Changing a nanobody against a Pseudanabaena nuclease

The surface that this nanobody covers on a nuclease from Pseudanabaena is made mostly of loops, with parts of helices and strands alongside. It mixes acidic side chains with proline and aromatic rings. All structures and binding outcomes here come from structure prediction, and none has been measured.

Target sequence: MTATEISDRLTKLSEGLLFPSESEYPLEPFTWKSATLNRKTILTQSGKPAKTPIKEISLEELFAPVVTDQDWFEDADREIAQRFRDLQTAIATLENVQVFRLGKVKIDVYIIGAIGNDLVGLKTTVVET

Starting binder sequence: EVQLVESGGGLVQPGRSLTLSCAASGSISSFYNMGWYRQAPGKQRELVAAIMGLRIYYADSVKGRFTISRDNAKNSIYLQMNSLRPEDTALYYCARQDSRDPEKLYWGQGTQVTVSS

Folding the sequences together gives this model.
């Protein structure tokens, strides 16, 4: 599967899906052609200042709340959880998946994996006051 | 490992109000499932209210009287309990989703609420 093919799949799986926090933001796919994953690349591609705090977490940690059905969920909640499970599975086909949290309060979240010489992933935003 | 500390319980008359607080230790994501459960003498523990991101749930028995809220800066949730009734008497527990096993909950030790004349 090429970088374009997997990015198109992520676009389809995430269409209309909102990542929950104190706000709700869509997940936007991206491709960074011929790129190496490091702090400089992340800051350059995100357009964030050099001193932006960056914290790494796992894909499993990020997705745990959204992929887990709760006893109090209604059918619509369970359908959304299934969409996140399908999305997580698709992301996991990438190599060396890492999640980066940029900033404080309004935090840009980058889910990034490798395929060949390219980086592919999803960007969303969470609000944590 | 997350520790949860409930507070705010007490003895109140019917029709009065009480606010419960639950402070979580450590850094936690605001979108983990957190909630309030209660257990009356001789009964099973039941979910009262839950909050996960912007999604909120209330048990039918408390809907319109209780309000759950979250203060992420303090890693805390609250339960505002209005128009209290004797049947609200219970040990109230705070719970939070376990980040290592998301199908499990961490539990606090509980805070007693007694509604009596």
């Amino acid at each position: 599967m090429t970088a374009t093919e997997i990015s198109d799949r992520l676009t389809k799986l995430s269409e209309g899906l909102l990542f929950p926090s104190e706000s709700e933001y869509p997940l936007e796919p991206f491709t960074w052609k011929s790129a190496t994953l490091n702090r400089k690349t992340i800051l350059t591609q995100s357009g964030k200042p050099a001193k932006t705090p960056i914290k790494e977490i796992s894909l499993e940690e990020l997705f745990a709340p959204v992929v887990t059905d709760q006893d109090w969920f209604e059918d619509a909640d369970r359908e959304i959880a299934q969409r996140f499970r399908d999305l997580q599975t698709a992301i996991a086909t990438l190599e060396n998946v890492q999640v980066f949290r940029l900033g404080k309060v309004k935090i840009d979240v980058y889910i990034i994996g490798a395929i060949g010489n390219d980086l592919v992933g999803l960007k969303t935003t969470v609000v944590e006051t | 490992e997350v520790q949860l500390v409930e507070s705010g319980g007490g003895l109140v008359q019917p029709g009065r109000s009480l606010t419960l607080s639950c402070a979580a230790s450590g850094s936690i994501s605001s979108f983990y499932n957190m909630g309030w459960y209660r257990q009356a003498p001789g009964k099973q523990r039941e979910l009262v209210a839950a909050i996960m991101g912007l999604r909120i749930y209330y048990a039918d028995s408390v809907k319109g009287r209780f309000t759950i809220s979250r203060d992420n800066a303090k890693n805390s949730i609250y339960l505002q309990m209005n128009s209290l009734r004797p049947e609200d008497t219970a040990l109230y527990y705070c719970a939070r989703q376990d980040s290592r096993d998301p199908e499990k909950l961490y539990w606090g030790q509980g805070t007693q609420v007694t509604v009596s004349s």

Residues are numbered sequentially along each chain, not by an antibody scheme. At the start, binder residues Asn33, Leu47, Ala50, Met52, Arg55 and Tyr57 surround the target's Trp72. Of the three binding loops, CDR1 also lies against target Pro65, CDR2 reaches Glu22 and Glu24, and CDR3 meets Ala64 and Thr68.

What does Glu103Leu do in the binder's CDR3?

Prediction: The change is predicted to be harmless, with binding about the same. Glutamate has no steady target contact, while leucine rests against target Thr68. An added contact need not bring an advantage, and the starting design is kept.

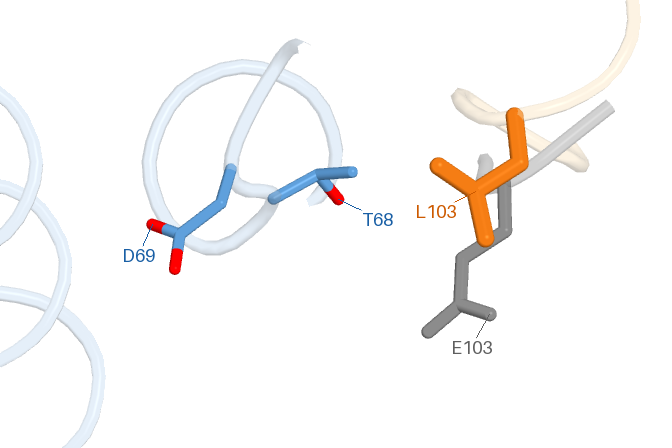
Glu103Leu is shown with the old side chain in gray, the new one in orange and target Thr68 and Asp69 in blue. Here and below, any dashes link polar atoms that lie close in one sampled model; the text follows the consensus of the predictions, so the two can differ.

How does a mutant with both Ser27Trp and Phe31Asp in CDR1 fare?

Prediction: It is predicted to bind more tightly and becomes the best design so far. Trp27 grazes target Glu128, where serine has no steady partner. Asp31 keeps the phenylalanine's contact with target Pro65 but gives up Phe19. Because the changes arrive together, neither can take the credit alone.

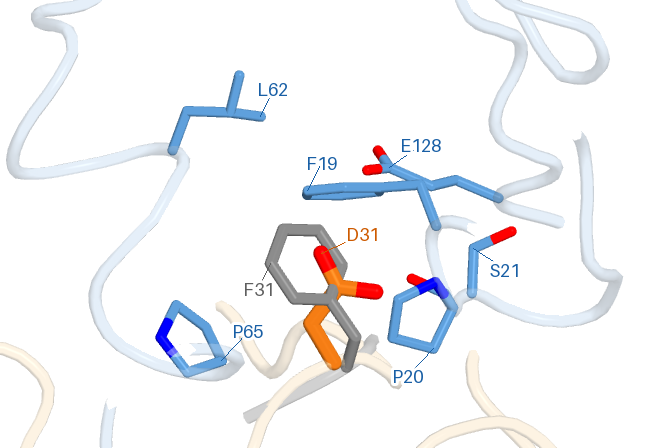
Phe31Asp is shown with target Phe19, Ser21, Pro65 and Glu128.

What follows from Ser30Lys, also in CDR1?

Prediction: This change is expected to reduce affinity and is dropped. Serine hydrogen-bonds to the backbone of target Glu22, whereas lysine lies against that residue and forms a salt bridge. Meanwhile, binder Asn72 loses its hydrogen bond to Glu22, and binder Met52 leaves target Pro65. The new charge pair may not repay those losses.

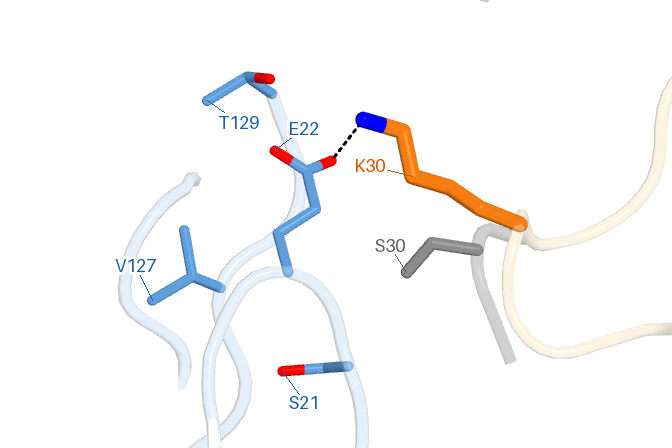
Ser30Lys appears beside target Ser21, Glu22 and Thr129.

And what about Ser30Trp?

Prediction: Tryptophan is predicted to be helpful, and it is carried forward. Its broad ring leans on target Glu22 in place of the serine's hydrogen bond. Binder Tyr32 also gains contact with target Ala64, and binder Asn72 a hydrogen bond to target Thr129. A glutamate has carbon atoms as well as a charge, and covering them may be what suits this spot.

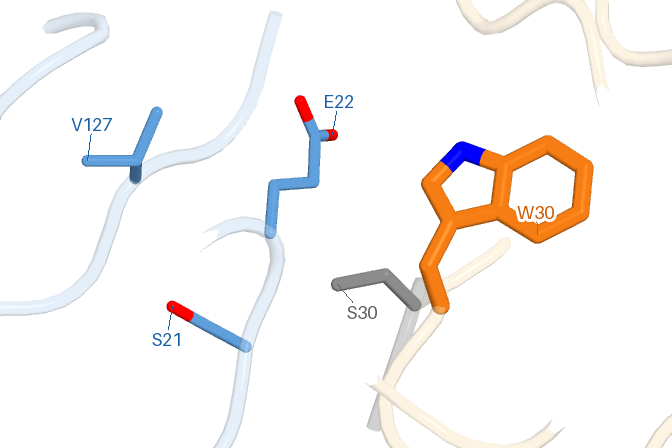
Ser30Trp is drawn with target Ser21, Glu22 and Val127.

How does Pro102Trp in CDR3 affect binding?

Prediction: The mutant is predicted to bind far more weakly than the best design so far. Tryptophan keeps the proline's contacts with target Ala64 and Thr68 and adds Pro65, but binder Tyr32 loses both Ala64 and Pro65. The large ring seems to take over a surface that another loop already uses.

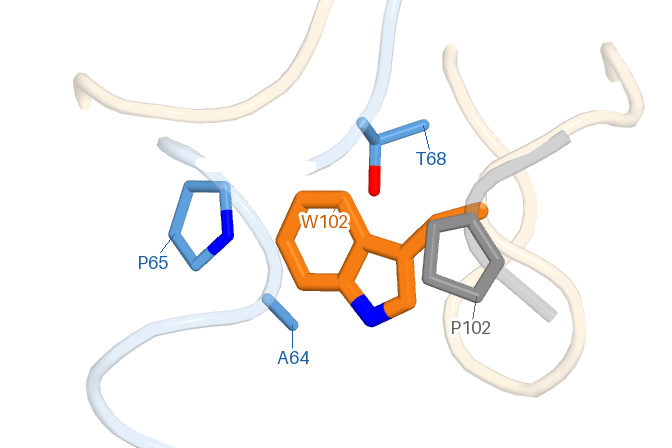
Pro102Trp is shown against target Ala64, Pro65 and Thr68.

What happens with a small side chain there, in Pro102Ser?

Prediction: Serine is expected to reduce affinity, so proline stays. The position loses its hold on target Ala64 and Thr68, the binder shifts, and its Tyr32 again leaves target Ala64 and Pro65. Together, the two mutants suggest that proline's compact, rigid ring fills this space without disturbing the tyrosine.

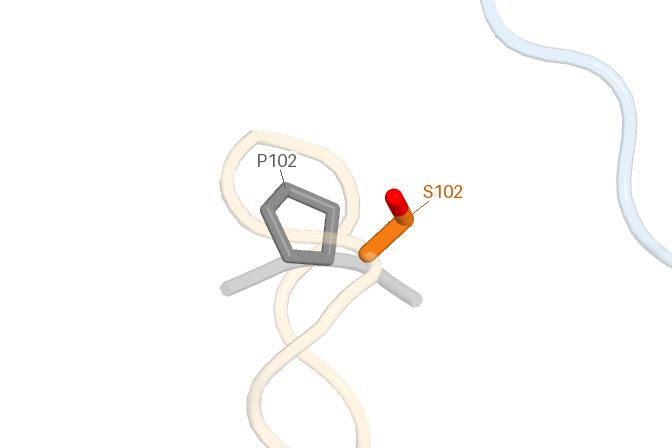
Pro102Ser is shown with the old binder laid onto the new pose.

What is the effect of Leu54Val in CDR2?

Prediction: This change is expected to enhance affinity greatly, and the mutant becomes the best design so far. Valine keeps the leucine's contacts with target Glu22, Ser23 and Glu24, and its backbone now hydrogen-bonds to that of target Ser21. Binder Asp31 also reaches Ser21, and Tyr37 in the binder's framework bonds to target Asp71, although binder Met52 loses target Phe73. The shorter side chain plausibly lets the loop settle closer.

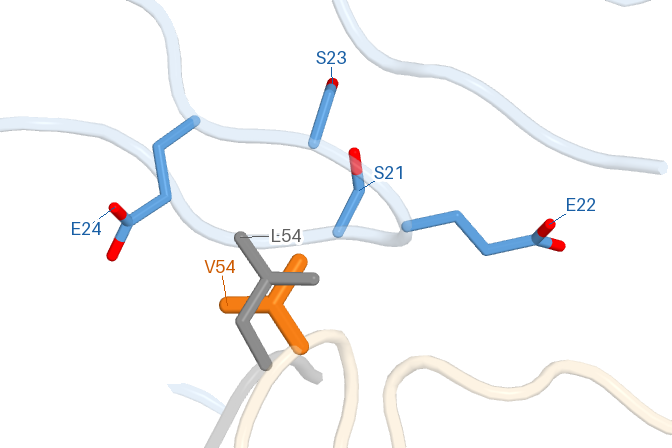
Leu54Val appears with target Ser21, Glu22, Ser23 and Glu24.

How does the binder respond to Asn33Thr in CDR1?

Prediction: It is predicted to bind more weakly. Asparagine touches and hydrogen-bonds to both Gln70 and Trp72 of the target. Threonine only rests against Trp72, and the binder changes its seating. Though also polar, threonine probably lacks the reach and geometry of the amide.

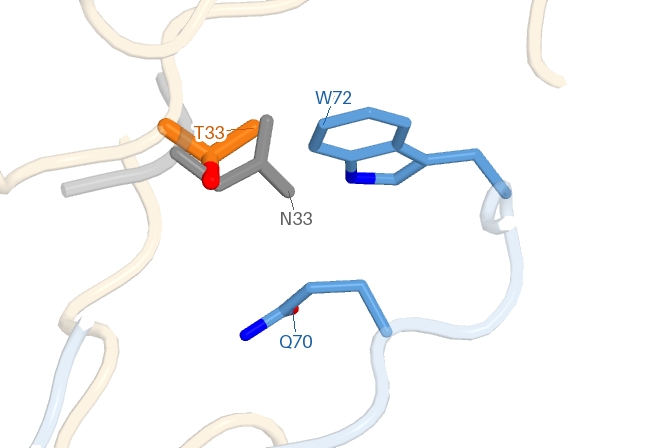
Asn33Thr is drawn beside target Gln70 and Trp72.

What comes of exchanging one aromatic residue for another in CDR1, with Tyr32Trp?

Prediction: The exchange is predicted to be very harmful. Tyrosine sits on target Ala64 and Pro65, while tryptophan finds no lasting contact. The binder moves, and its Tyr37 loses the bond to target Asp71. The double ring may fit poorly against this piece of helix.

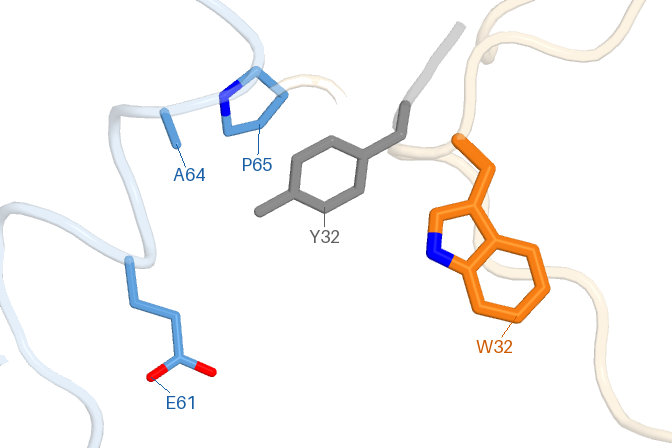
Tyr32Trp is shown with target Glu61, Ala64 and Pro65.

What do Trp27Ser and Asn33Phe do together in CDR1?

Prediction: The pair is expected to reduce affinity. Ser27 loses the tryptophan's contact with target Glu128. Phe33 touches target Trp72 but cannot make the asparagine's hydrogen bonds to it or to Gln70, and the binder shifts. The lost bonds echo Asn33Thr, though this mutant cannot divide the blame between its two changes.

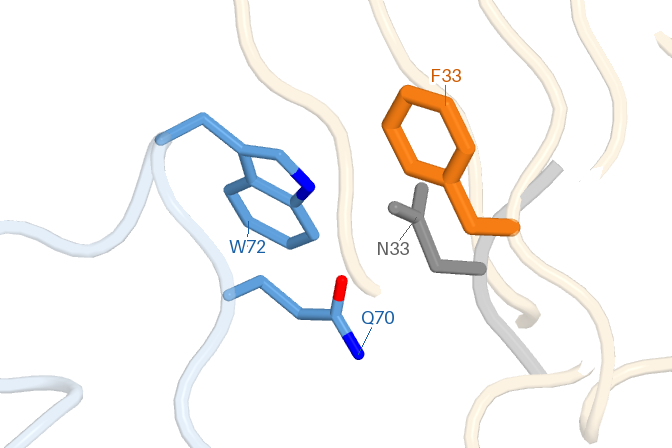
Asn33Phe appears next to target Gln70 and Trp72.

How does Tyr32Leu compare with the best design so far?

Prediction: This mutant is predicted to bind much more weakly. It cannot be placed reliably on the target, so there are no new contacts to interpret. Since both leucine and tryptophan fare badly, target Ala64 and Pro65 appear to call for the shape of tyrosine more than for hydrophobic bulk alone.

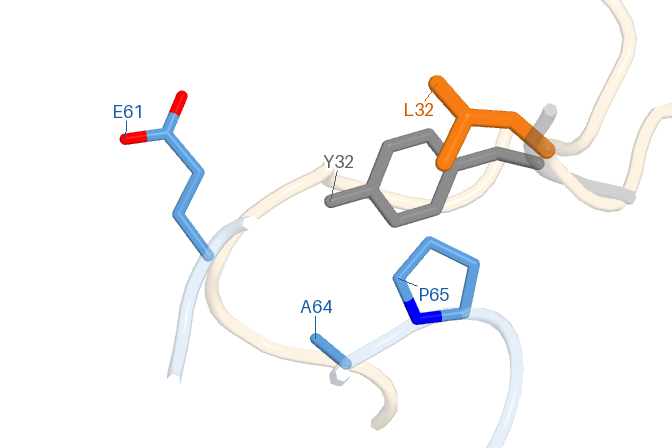
Tyr32Leu is drawn with target Glu61, Ala64 and Pro65.

What does Met52Tyr bring to CDR2?

Prediction: A large reduction in affinity is expected. Methionine touches target Pro65 and Trp72. Tyrosine keeps both, adds Gln70 and Phe73, and hydrogen-bonds to the Pro65 backbone. Yet the binder is displaced, and its Trp27, Trp30 and Asp31 lose target Glu128, Glu22 and Ser21, respectively. A rigid ring may force a rearrangement that flexible methionine avoids.

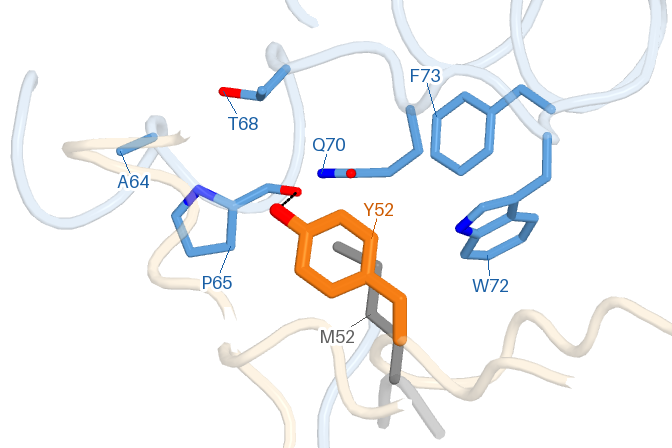
Met52Tyr is shown among target Pro65, Gln70, Trp72 and Phe73.

What results from combining Trp30Tyr and Asp31Trp in CDR1?

Prediction: The combination is predicted to be strongly harmful. Position 30 trades target Glu22 for Ser21, while Trp31 adds target Phe19, Pro20 and Val126 to the aspartate's contacts. Elsewhere, binder Asn33 and Tyr37 lose their hydrogen bonds to target Trp72 and Asp71. The new packing may come at the expense of those bonds, but neither change is tested alone.

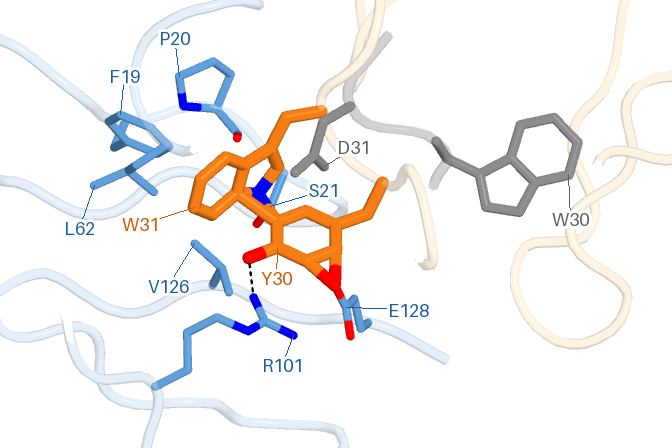
Trp30Tyr and Asp31Trp appear with target Phe19, Pro20, Ser21 and Val126.

Does Asp31Asn, which removes a charge from CDR1, make a difference?

Prediction: Yes, the mutant is predicted to bind more weakly. Asparagine keeps target Pro65 but loses Ser21. The backbone bond from binder Val54 to Ser21 also disappears, as does the bond from binder Tyr37 to target Asp71. Aspartate may help hold this arrangement, although the contacts do not show why its charge matters.

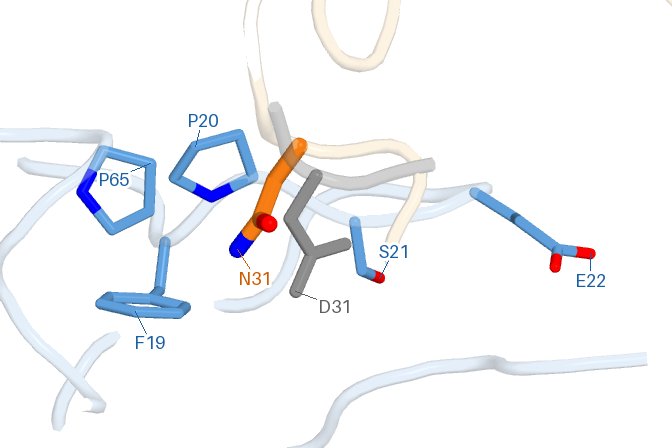
Asp31Asn is drawn near target Phe19, Ser21 and Pro65.

What happens when Trp30Ser restores the starting residue?

Prediction: The reversal is expected to reduce affinity sharply. Where tryptophan lies against target Glu22, serine only brushes Ser21 and Glu22. Binder Tyr37 and Asn72 also lose their bonds to target Asp71 and Thr129. This supports the idea that the large ring steadies the wider interface.

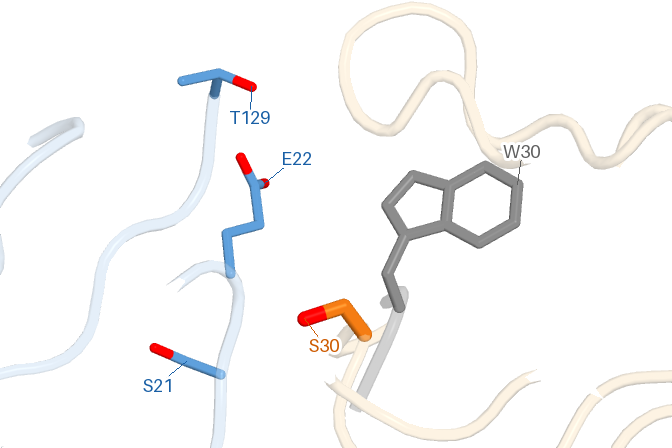
Trp30Ser is shown beside target Ser21, Glu22 and Thr129.

How does Val54Arg fare in CDR2, next to the target's glutamates?

Prediction: Much weaker binding is predicted. Arginine forms a salt bridge with target Glu24 and a hydrogen bond to the Glu22 backbone, but gives up the valine's backbone bond to Ser21 and its packing against Glu22 and Ser23. As with leucine, a longer side chain may keep the loop from sitting close, even when its charge is complementary.

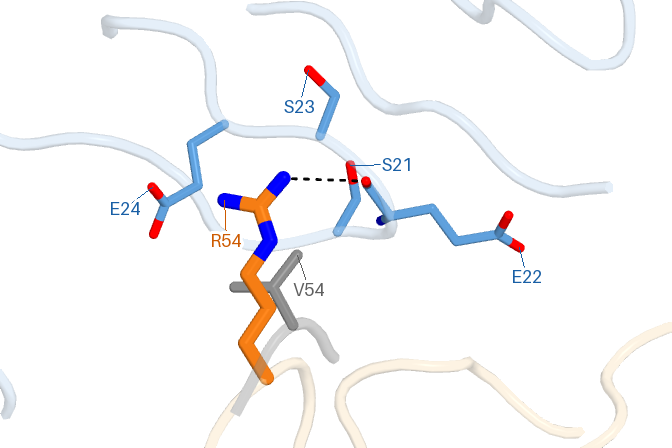
Val54Arg appears with target Ser21, Glu22, Ser23 and Glu24.

What does Gly53Lys do one position earlier in CDR2?

Prediction: It is predicted to be very harmful. Glycine makes only glancing contact with target Ser21, and the lysine mutant has no dependable placement on the target. There may be no room for a long side chain, or the loop may need a backbone shape that glycine adopts easily.

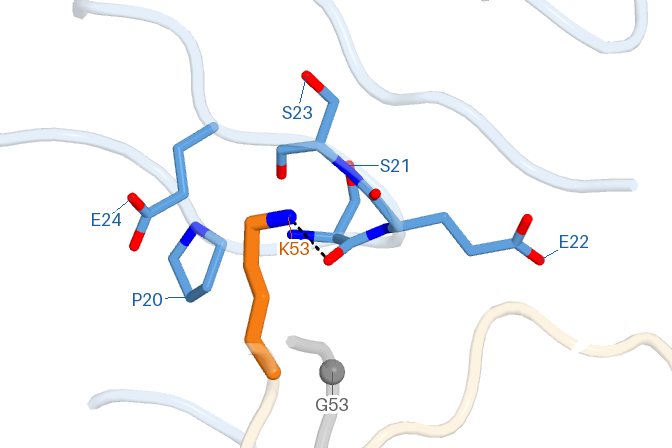
Gly53Lys is drawn with the target stretch from Pro20 to Glu24.

How does the polar replacement Trp30Asn affect the binder?

Prediction: The mutant is predicted to bind far more weakly, so tryptophan stays. Asparagine touches target Ser21 as well as Glu22 and hydrogen-bonds to the latter. However, binder Tyr37 and Asn72 lose the same bonds as in Trp30Ser. A local polar bond seems a poor substitute for the broad ring.

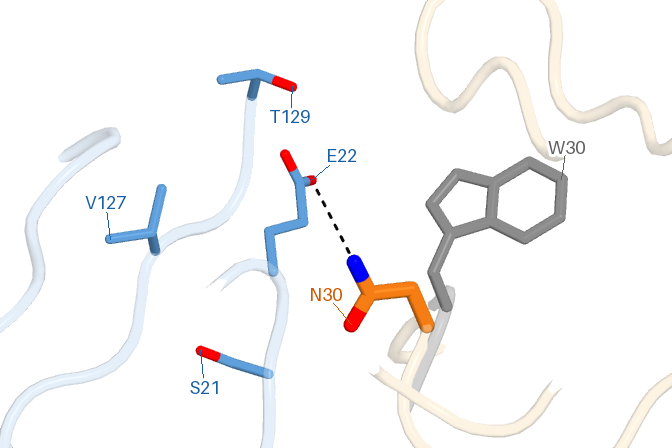
Trp30Asn is shown near target Ser21, Glu22 and Thr129.

The best design overall carries Ser27Trp, Ser30Trp, Phe31Asp and Leu54Val. It is predicted to bind far more tightly than the starting nanobody, and its interface is modelled with confidence.

Final binder sequence: EVQLVESGGGLVQPGRSLTLSCAASGWISWDYNMGWYRQAPGKQRELVAAIMGVRIYYADSVKGRFTISRDNAKNSIYLQMNSLRPEDTALYYCARQDSRDPEKLYWGQGTQVTVSS

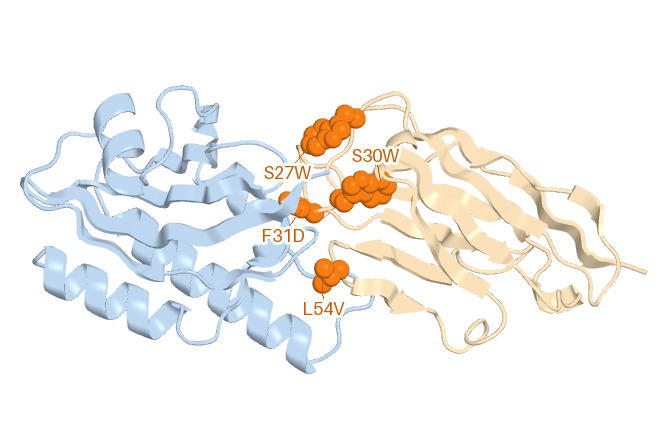
The whole final complex has the target in pale blue, the binder in pale orange and the side chains that differ from the start as orange spheres.

Against this target, the predictions favor a binder that surrounds Trp72 while sitting close to the stretch from Ser21 to Glu24. At target Trp72, they favor the hydrogen-bonding amide of binder Asn33 and the flexible Met52. Binder Leu47, Ala50, Arg55 and Tyr57 complete that site, with Arg55 pairing with target Asp77, though none of these four is varied. Along the Ser21 stretch, the preferred binder residues are a broad tryptophan at 30, aspartate at 31, glycine at 53 and a compact valine at 54. Over the target helix at Ala64 and Pro65, they are tyrosine at 32 and proline at 102. Binder Trp27 reaches target Glu128, but its own contribution is unresolved.

The predictions disfavor long, positive side chains at binder positions 30, 53 and 54, despite the acidic surface nearby. They also disfavor larger rings at 32, 52 and 102, leucine at 32, and small polar residues at 30 and 102. Above all, they favor preserving the fit of the whole interface over collecting extra contacts at one position.